Q: Which surface of the target does this nanobody cover?

A: It lies across a pair of strands, a neighboring loop and nearby helix residues of MJ1325, an uncharacterized HTH-type transcriptional regulator from Methanocaldococcus jannaschii. Every structure and outcome here is a computed prediction, with no lab measurement behind it.

Q: Here is the target sequence: MEKYEKAAEIFKAFGDPTRLMILKLLAENGSMCVCKIIDELKKPQPTISHHLNILKKAGIVKARKEGTWNFYYIVDDRVKEIIKLVDEL

And the starting nanobody: QLQLVESGGGLVQPGGSLRLSCEASGFISDHSDSYWYRQAPGKQRELVAFISYADYTAYADSVKGRFTISRDNAKNTVYLQMNSLRPEDTAIYYCVTVDPYDEDEEKYWGKGTPVTVSS

This is the structural model for those sequences.
Amino acid sequence: MEKYEKAAEIFKAFGDPTRLMILKLLAENGSMCVCKIIDELKKPQPTISHHLNILKKAGIVKARKEGTWNFYYIVDDRVKEIIKLVDEL
Amino acid sequence: QLQLVESGGGLVQPGGSLRLSCEASGFISDHSDSYWYRQAPGKQRELVAFISYADYTAYADSVKGRFTISRDNAKNTVYLQMNSLRPEDTAIYYCVTVDPYDEDEEKYWGKGTPVTVSS
């Protein structure tokens, strides 16, 4: 697979204000439970779950289940660097 | 190999305090997350407290406001400060470490430290 095809998929996943805000939270805090992401962003659970699923399908985040807790985290440090640059816009 | 050793458990009266320590020996990733679990006799193991590599913390509702998880990276040690202890906090407490960037997400468990809250 060409690296630009993978990069384009990643940037499509970034192309939403809510997903950028989720990625910013994860970049700052590391692994976070979904309930806290909902609380921080003040958005309905179905909306946050929808966006997390898009990020997961794009290979940008993973989920880890611990009992009743669902944690999400960014899988690639380079995504964190991109989010830092986004904050400078 | 990474080994985790818990300490600081014991017998304490209701309303008392204990501070658990979890010391790691061996390699720990800079991105490791840590948990405290507990298991009471005859009960399923439950997650009590979590700290991410970036110091985000989360707690079970049953311990919020009473327990505090913290980390000292210089000592490779994770702590659980337990205040206002209740008899229902009686359990074996386990510390757990996982690297979220490890593809296998292998968890490393301590052997546990017993805590008994009784008059």
């Amino acid at each position: 697979m060409e690296k630009y095809e993978k990069a384009a998929e990643i940037f499509k996943a970034f192309g939403d204000p809510t997903r950028l805000m989720i990625l910013k939270l994860l970049a700052e805090n590391g692994s976070m439970c979904v309930c806290k992401i909902i609380d921080e962003l003040k958005k309905p659970q179905p909306t946050i779950s929808h966006h997390l699923n898009i990020l997961k399908k794009a290979g940008i985040v993973k989920a880890r289940k611990e009992g009743t807790w669902n944690f999400y985290y960014i899988v690639d440090d380079r995504v964190k660097e991109i989010i830092k640059l986004v904050d400078e816009l | 190999q990474l080994q985790l050793v818990e300490s600081g458990g014991g017998l304490v009266q209701p309303g008392g305090s204990l501070r658990l320590s979890c010391e790691a020996s061996g390699f720990i990733s800079d991105h490791s997350d840590s948990y405290w679990y507990r298991q009471a006799p005859g009960k399923q193991r439950e997650l009590v407290a979590f700290i991410s590599y970036a110091d985000y913390t989360a707690y079970a509702d049953s311990v919020k406001g009473r327990f505090t998880i913290s980390r000292d990276n210089a000592k490779n040690t994770v702590y659980l400060q337990m205040n206002s202890l209740r008899p229902e906090d009686t359990a074996i407490y386990y510390c757990v470490t996982v690297d979220p960037y490890d593809e296998d997400e292998e968890k490393y468990w301590g052997k546990g430290t017993p805590v008994t809250v009784s008059s």

Numbering runs sequentially along each chain, not by an antibody scheme. Each design makes swaps in the parent sequence, meaning the best binder so far. What does D33T+Y56S do to binding?

A: It weakens predicted binding. In the parent sequence, D33 in CDR1 hydrogen-bonds to target S31 and forms a salt bridge with target R64, while Y56 in CDR2 rests against target N29, M32 and K36. The new design has no reliable placement on the target. Losing the charge may matter, but the two swaps cannot be separated here.

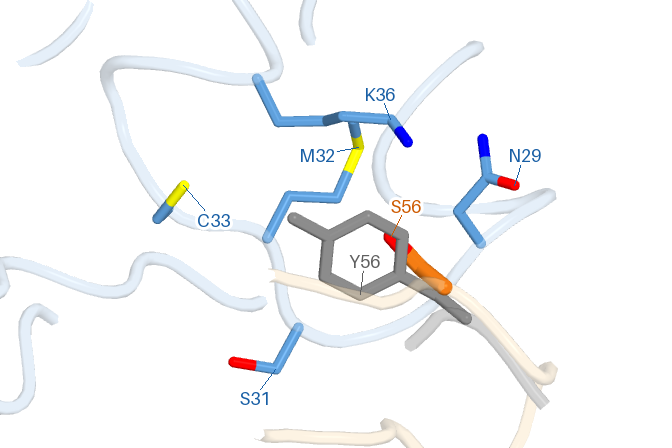
Y56S is shown with the old side chain in gray, the new one in orange, and target N29, S31, M32, C33 and K36 in blue. Here and below, any dashes link polar atoms that lie close in one sampled model; the text counts only contacts that most of the models share.

Q: Should I expect H31Y+S52H to boost binding?

A: No, expect a steep decline. Binder H31 in CDR1 only grazes target D77 and K80, whereas S52 in CDR2 hydrogen-bonds to the backbone of target N29. Both replacements are larger, so crowding is plausible, though the resulting complex is too uncertain to show it.

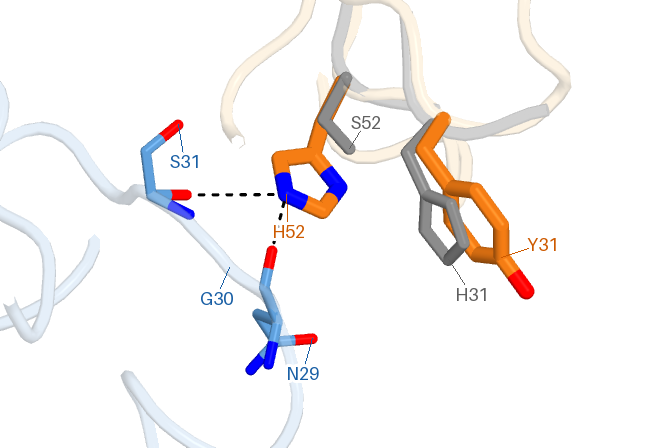
S52H+H31Y is shown near target N29, G30 and S31, with the old binder laid onto the new pose.

Q: What happens to binding if we go with H31K+Y53S?

A: It improves slightly in the prediction, and this becomes the parent sequence. Binder K31 makes a salt bridge with target D77. In CDR2, S53 gives up the tyrosine's packing against target G30 and its hydrogen bond to target K80, while Y101 in CDR3 gains a bond to the backbone of target I74. The new charge pair may outweigh the losses, but either swap could be responsible.

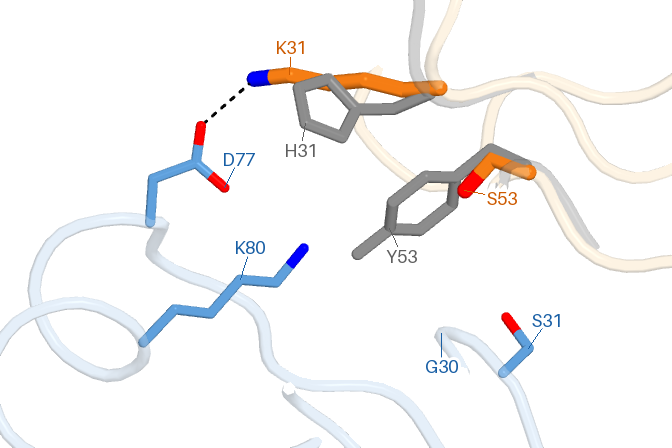
H31K+Y53S is shown with target G30, S31, D77 and K80.

Q: What does S52L do to binding?

A: It greatly weakens predicted binding. Leucine has no hydroxyl to bond with the backbone of target N29, and no dependable arrangement of the complex emerges. Since this swap comes alone, it suggests that binder position 52 needs serine's small size, its hydrogen bond, or both.

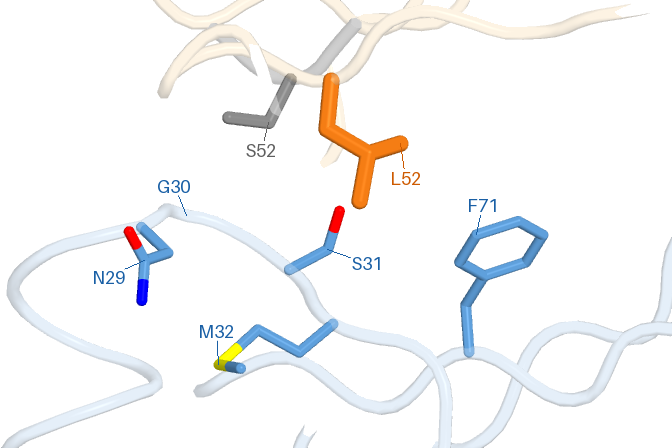
S52L is shown among target N29, G30, S31, M32 and F71.

Q: Should I expect S52H+Y56L to boost binding?

A: No, a large drop is predicted. The binder loses the serine that bonds to target N29 and the ring that covers target N29, M32 and K36, and its position becomes uncertain. Given S52L, the swap at 52 could be enough, although Y56L may contribute.

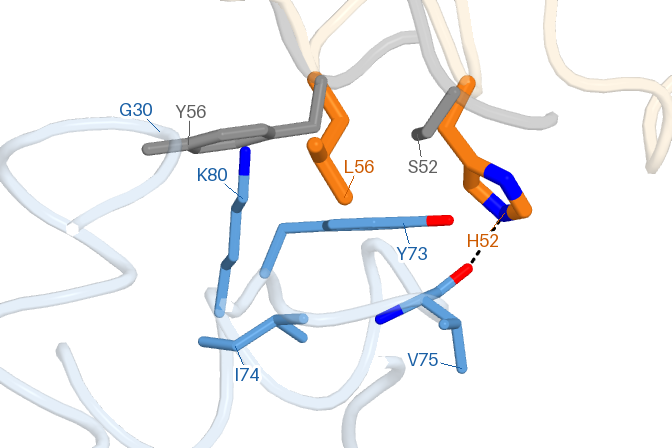
Y56L+S52H is shown with target G30, Y73, I74, V75 and K80, with the old binder overlaid on the new pose.

Q: What happens to binding if we go with T57W?

A: Predicted binding probably gets weaker. Threonine and tryptophan alike only brush target K36 from this CDR2 position, so the large ring finds little to cover. Binder Y101 also trades contacts with target I74 and V75 for contacts with target D77. None of this clearly explains a decline.

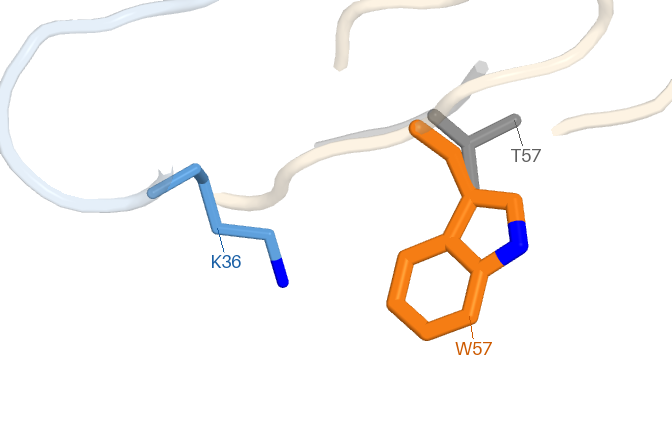
T57W is shown beside target K36.

Q: What does D33E+Y35K do to binding?

A: It weakens binding in the model. Binder E33 keeps the aspartate's links to target S31 and R64. Y35 in CDR1 hydrogen-bonds to target R64 and lies against target E66 and F71; lysine instead pairs with E66 but puts a positive charge near R64. Binder E105 also loses its bond to target Y73. Repulsion and lost ring packing are plausible causes, though the longer acid may share the blame.

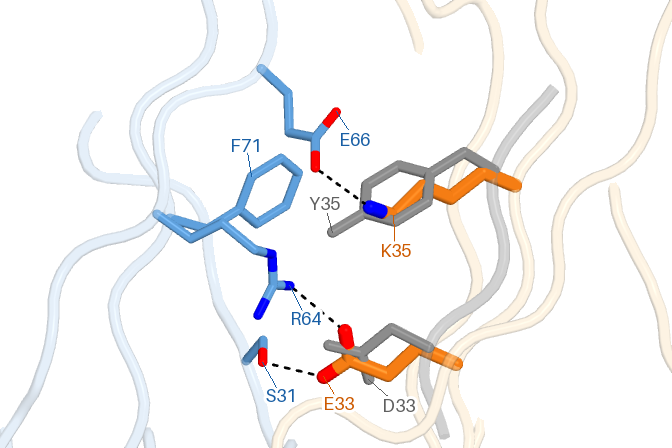
Y35K+D33E is shown with target S31, R64, E66 and F71.

Q: Should I expect Y35Q+A54N to boost binding?

A: No, expect a decline. In CDR2, N54 keeps alanine's contact with target N29, reaches target G30 and bonds to the backbone of target E28. But binder Q35 hardly reaches target R64 and E66, and binder L47, Y101 and E105 lose contacts with target F71, K80 and Y73, respectively. Losing the tyrosine may cost more than the asparagine adds.

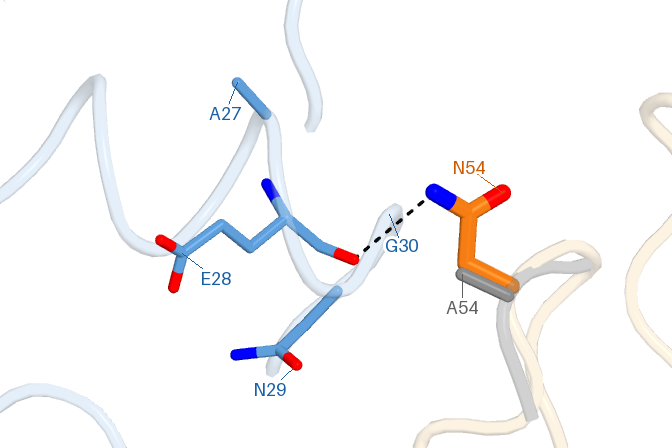
A54N is shown with target A27, E28, N29 and G30.

Q: What happens to binding if we go with S52Q?

A: Computed binding gets far weaker. Where serine bonds to the backbone of target N29, glutamine leaves the binder without a convincing fit. Glutamine can form hydrogen bonds too, so polarity alone seems insufficient. Together with leucine and histidine, it points to a tight space beside this target loop.

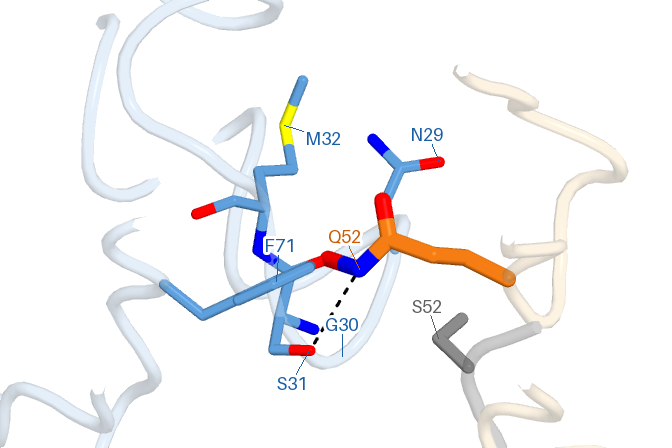
S52Q is shown among target N29, G30, S31, M32 and F71.

Q: What does E105D do to binding?

A: Nothing notable; predicted binding holds steady, and the parent sequence stays. The shorter CDR3 acid loses its hydrogen bond to target Y73, and binder P100 and Y101 lose contacts along target Y73 to V75. Framework Y37 gains packing against target E66 and a bond to the backbone of target G67, which may compensate.

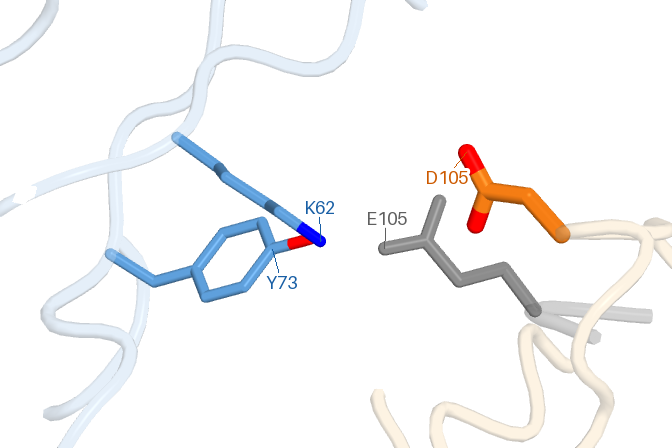
E105D is shown with target K62 and Y73.

Q: Should I expect D33S to boost binding?

A: No, a decline is predicted. Serine loses the salt bridge to target R64 and only skims target S31, and binder Y35 loses its own bond to R64. Some contacts form in CDR3, apparently too little to make up for it. This lone swap supports a negative charge at binder position 33, facing the arginine.

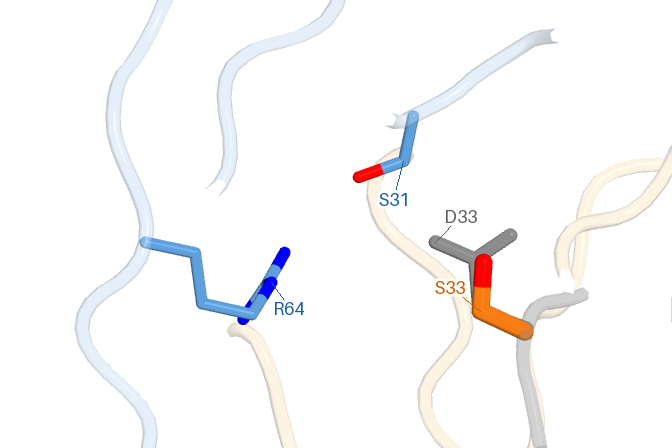
D33S is shown with target S31 and R64.

Q: What happens to binding if we go with Y101D?

A: Nothing really; it is roughly unchanged in the prediction, so Y101 stays. The tyrosine lies along target Y73, I74 and V75 and hydrogen-bonds to the I74 backbone and target K80, while aspartate merely grazes V75. The contacts do not explain why losing so much costs so little.

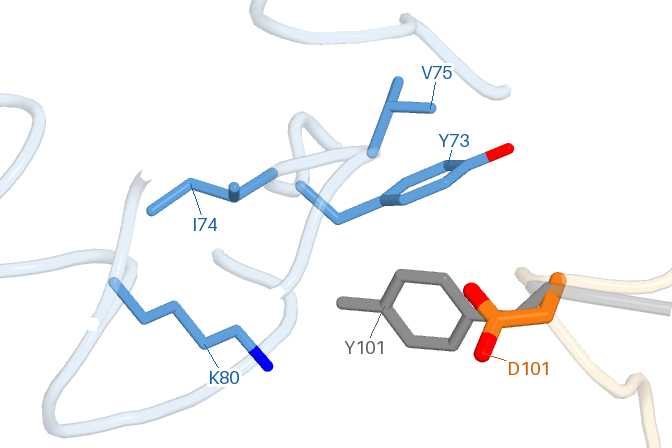
Y101D is shown with target Y73, I74, V75 and K80.

Q: What does A54L+P100V do to binding?

A: It strengthens predicted binding, and both swaps enter the parent sequence. Binder L54 extends alanine's contact with target N29 to target G30. In CDR3, V100 sits against target Y73 as proline does. Fuller nonpolar packing or freedom from proline's backbone constraint could help, but neither swap can take sole credit.

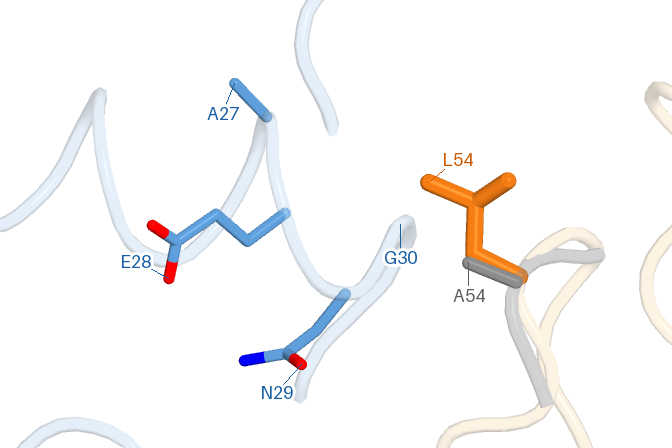
A54L is shown with target A27, E28, N29 and G30.

Q: Should I expect S53Y+V100P to boost binding?

A: No, expect it to fall. Both swaps restore starting residues. Binder Y53 regains its bond to target K80 and P100 still meets target Y73, but binder S52 and L54 lose their packing against target G30. The tyrosine may disturb its neighbors' fit, and the proline may also contribute.

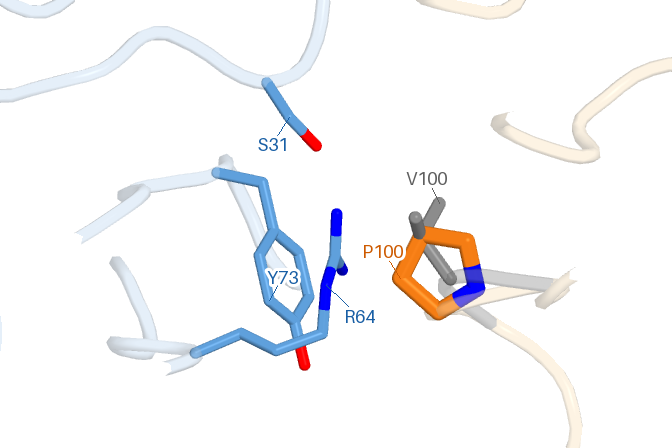
V100P is shown with target S31, R64 and Y73.

Q: What happens to binding if we go with D33S+L54S?

A: Modelled binding gets much weaker. The binder loses the acid that engages target S31 and R64 and the leucine that covers target N29 and G30, leaving no trustworthy pose. D33S alone costs less in an earlier parent sequence, which suggests that L54S adds to the damage.

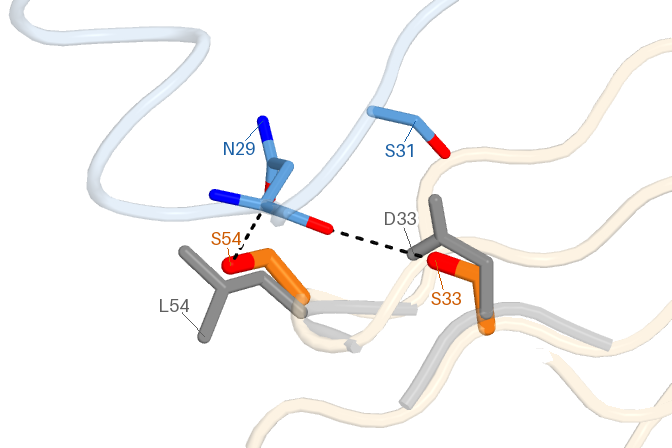
L54S+D33S is shown near target N29 and S31, with the old binder superimposed on the new pose.

Q: What does V100I do to binding?

A: It strengthens binding in the prediction, and I100 joins the parent sequence. Both side chains rest against target Y73, so no new partner explains the gain. Isoleucine's extra carbon may simply fill the space beside that ring more completely.

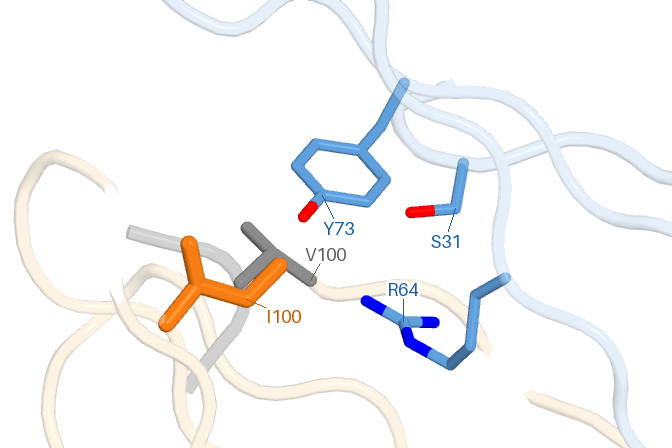
V100I is shown with target S31, R64 and Y73.

Q: Should I expect S53Y+Y56S to boost binding?

A: No, expect no real change, so neither swap is kept. Binder Y53 gains packing against target G30, while S56 keeps target N29 but loses M32 and K36. The backbone of binder T57 now bonds to target K36. Binder E105 exchanges its bond to target Y73 for a salt bridge with target K62, and binder Y35 loses its bond to target R64. Gains and losses may roughly cancel.

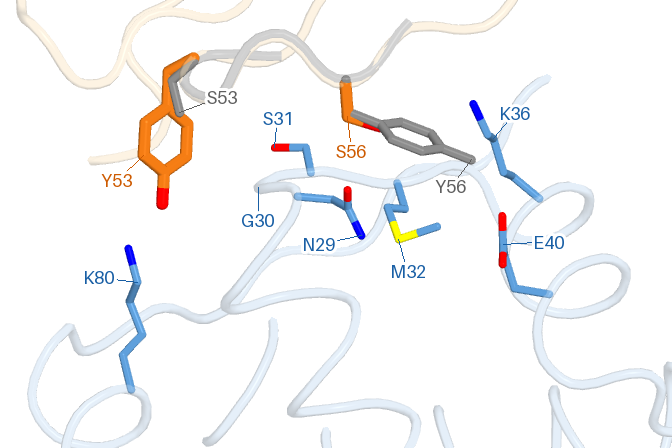
Y56S+S53Y is shown with target N29, G30, M32, K36 and K80.

Q: What happens to binding if we go with S53Y alone?

A: Predicted binding gets weaker. Unlike serine, the tyrosine touches target G30 and bonds to target K80, but binder S52 shifts its packing from target G30 to S31. Disturbing that sensitive serine may outweigh the added contacts. The previous design suggests that Y56S offsets this cost, perhaps by giving CDR2 room to adjust.

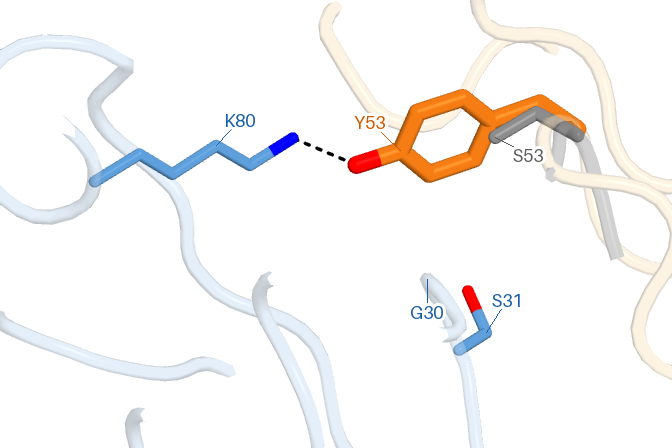
S53Y is shown with target G30, S31 and K80.

Q: What does K31Y+E105D do to binding?

A: It weakens computed binding. Binder Y31 touches and hydrogen-bonds to target D77 but cannot make lysine's salt bridge. In this parent sequence, E105 forms a salt bridge with target R64 and a hydrogen bond to target Y73, whereas D105 scarcely reaches Y73. Binder V98 also loses contact with target R64. E105D is neutral earlier, but the glutamate now does more, so either swap could be responsible.

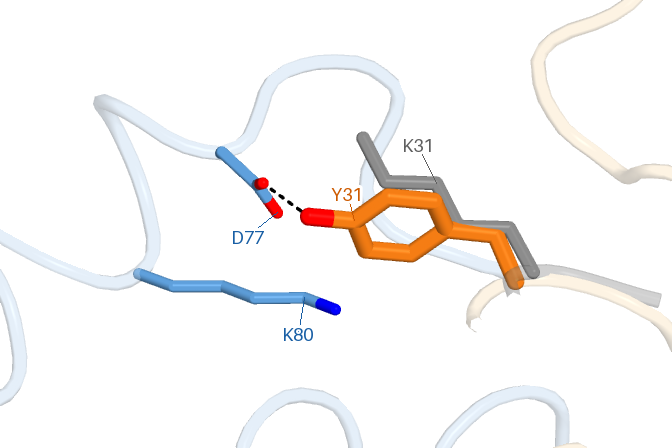
K31Y is shown with target D77 and K80.

Q: Which design comes out best overall?

A: The one carrying H31K+Y53S+A54L+P100I relative to the start. It is predicted to bind far better than the starting nanobody, with moderate confidence in the modelled interface.

Its sequence is: QLQLVESGGGLVQPGGSLRLSCEASGFISDKSDSYWYRQAPGKQRELVAFISSLDYTAYADSVKGRFTISRDNAKNTVYLQMNSLRPEDTAIYYCVTVDIYDEDEEKYWGKGTPVTVSS

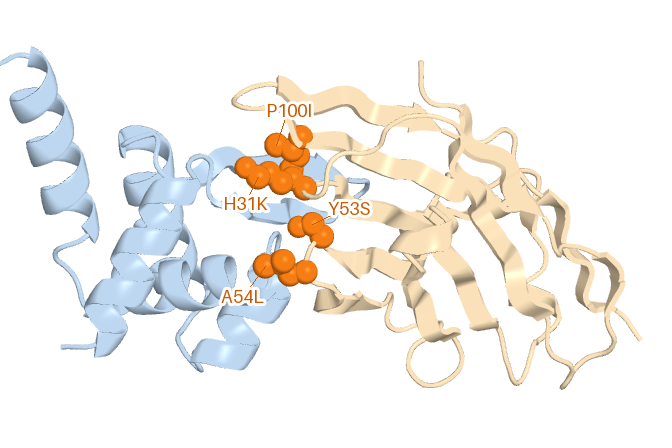
The whole final complex is shown with the target in pale blue, the binder in pale orange, and side chains that differ from the start as orange spheres.

Q: So what does this target want from a binder?

A: Around target N29 and G30, the predictions favor serine at binder position 52, with a small residue at 53 and leucine at 54. Around target R64 and E66, they favor aspartate at 33 and tyrosine at 35. Target Y73 suits isoleucine at 100, and target D77 appears to suit lysine at 31. The preferences at 31, 35 and 54 are less certain because they rest on paired swaps.

Binder Y37 and K107 also engage target E66, and binder L47, F50 and A58 cover the aromatic patch of target W69 and F71, though no swap tests them. Position 101 looks more forgiving, as do 56 and 105 in some backgrounds.

Above all, the predictions argue against a larger side chain at 52. They also disfavor removing the charge at 33, replacing the ring at 35, placing tyrosine at 53 while Y56 is present and, less surely, putting tryptophan at 57.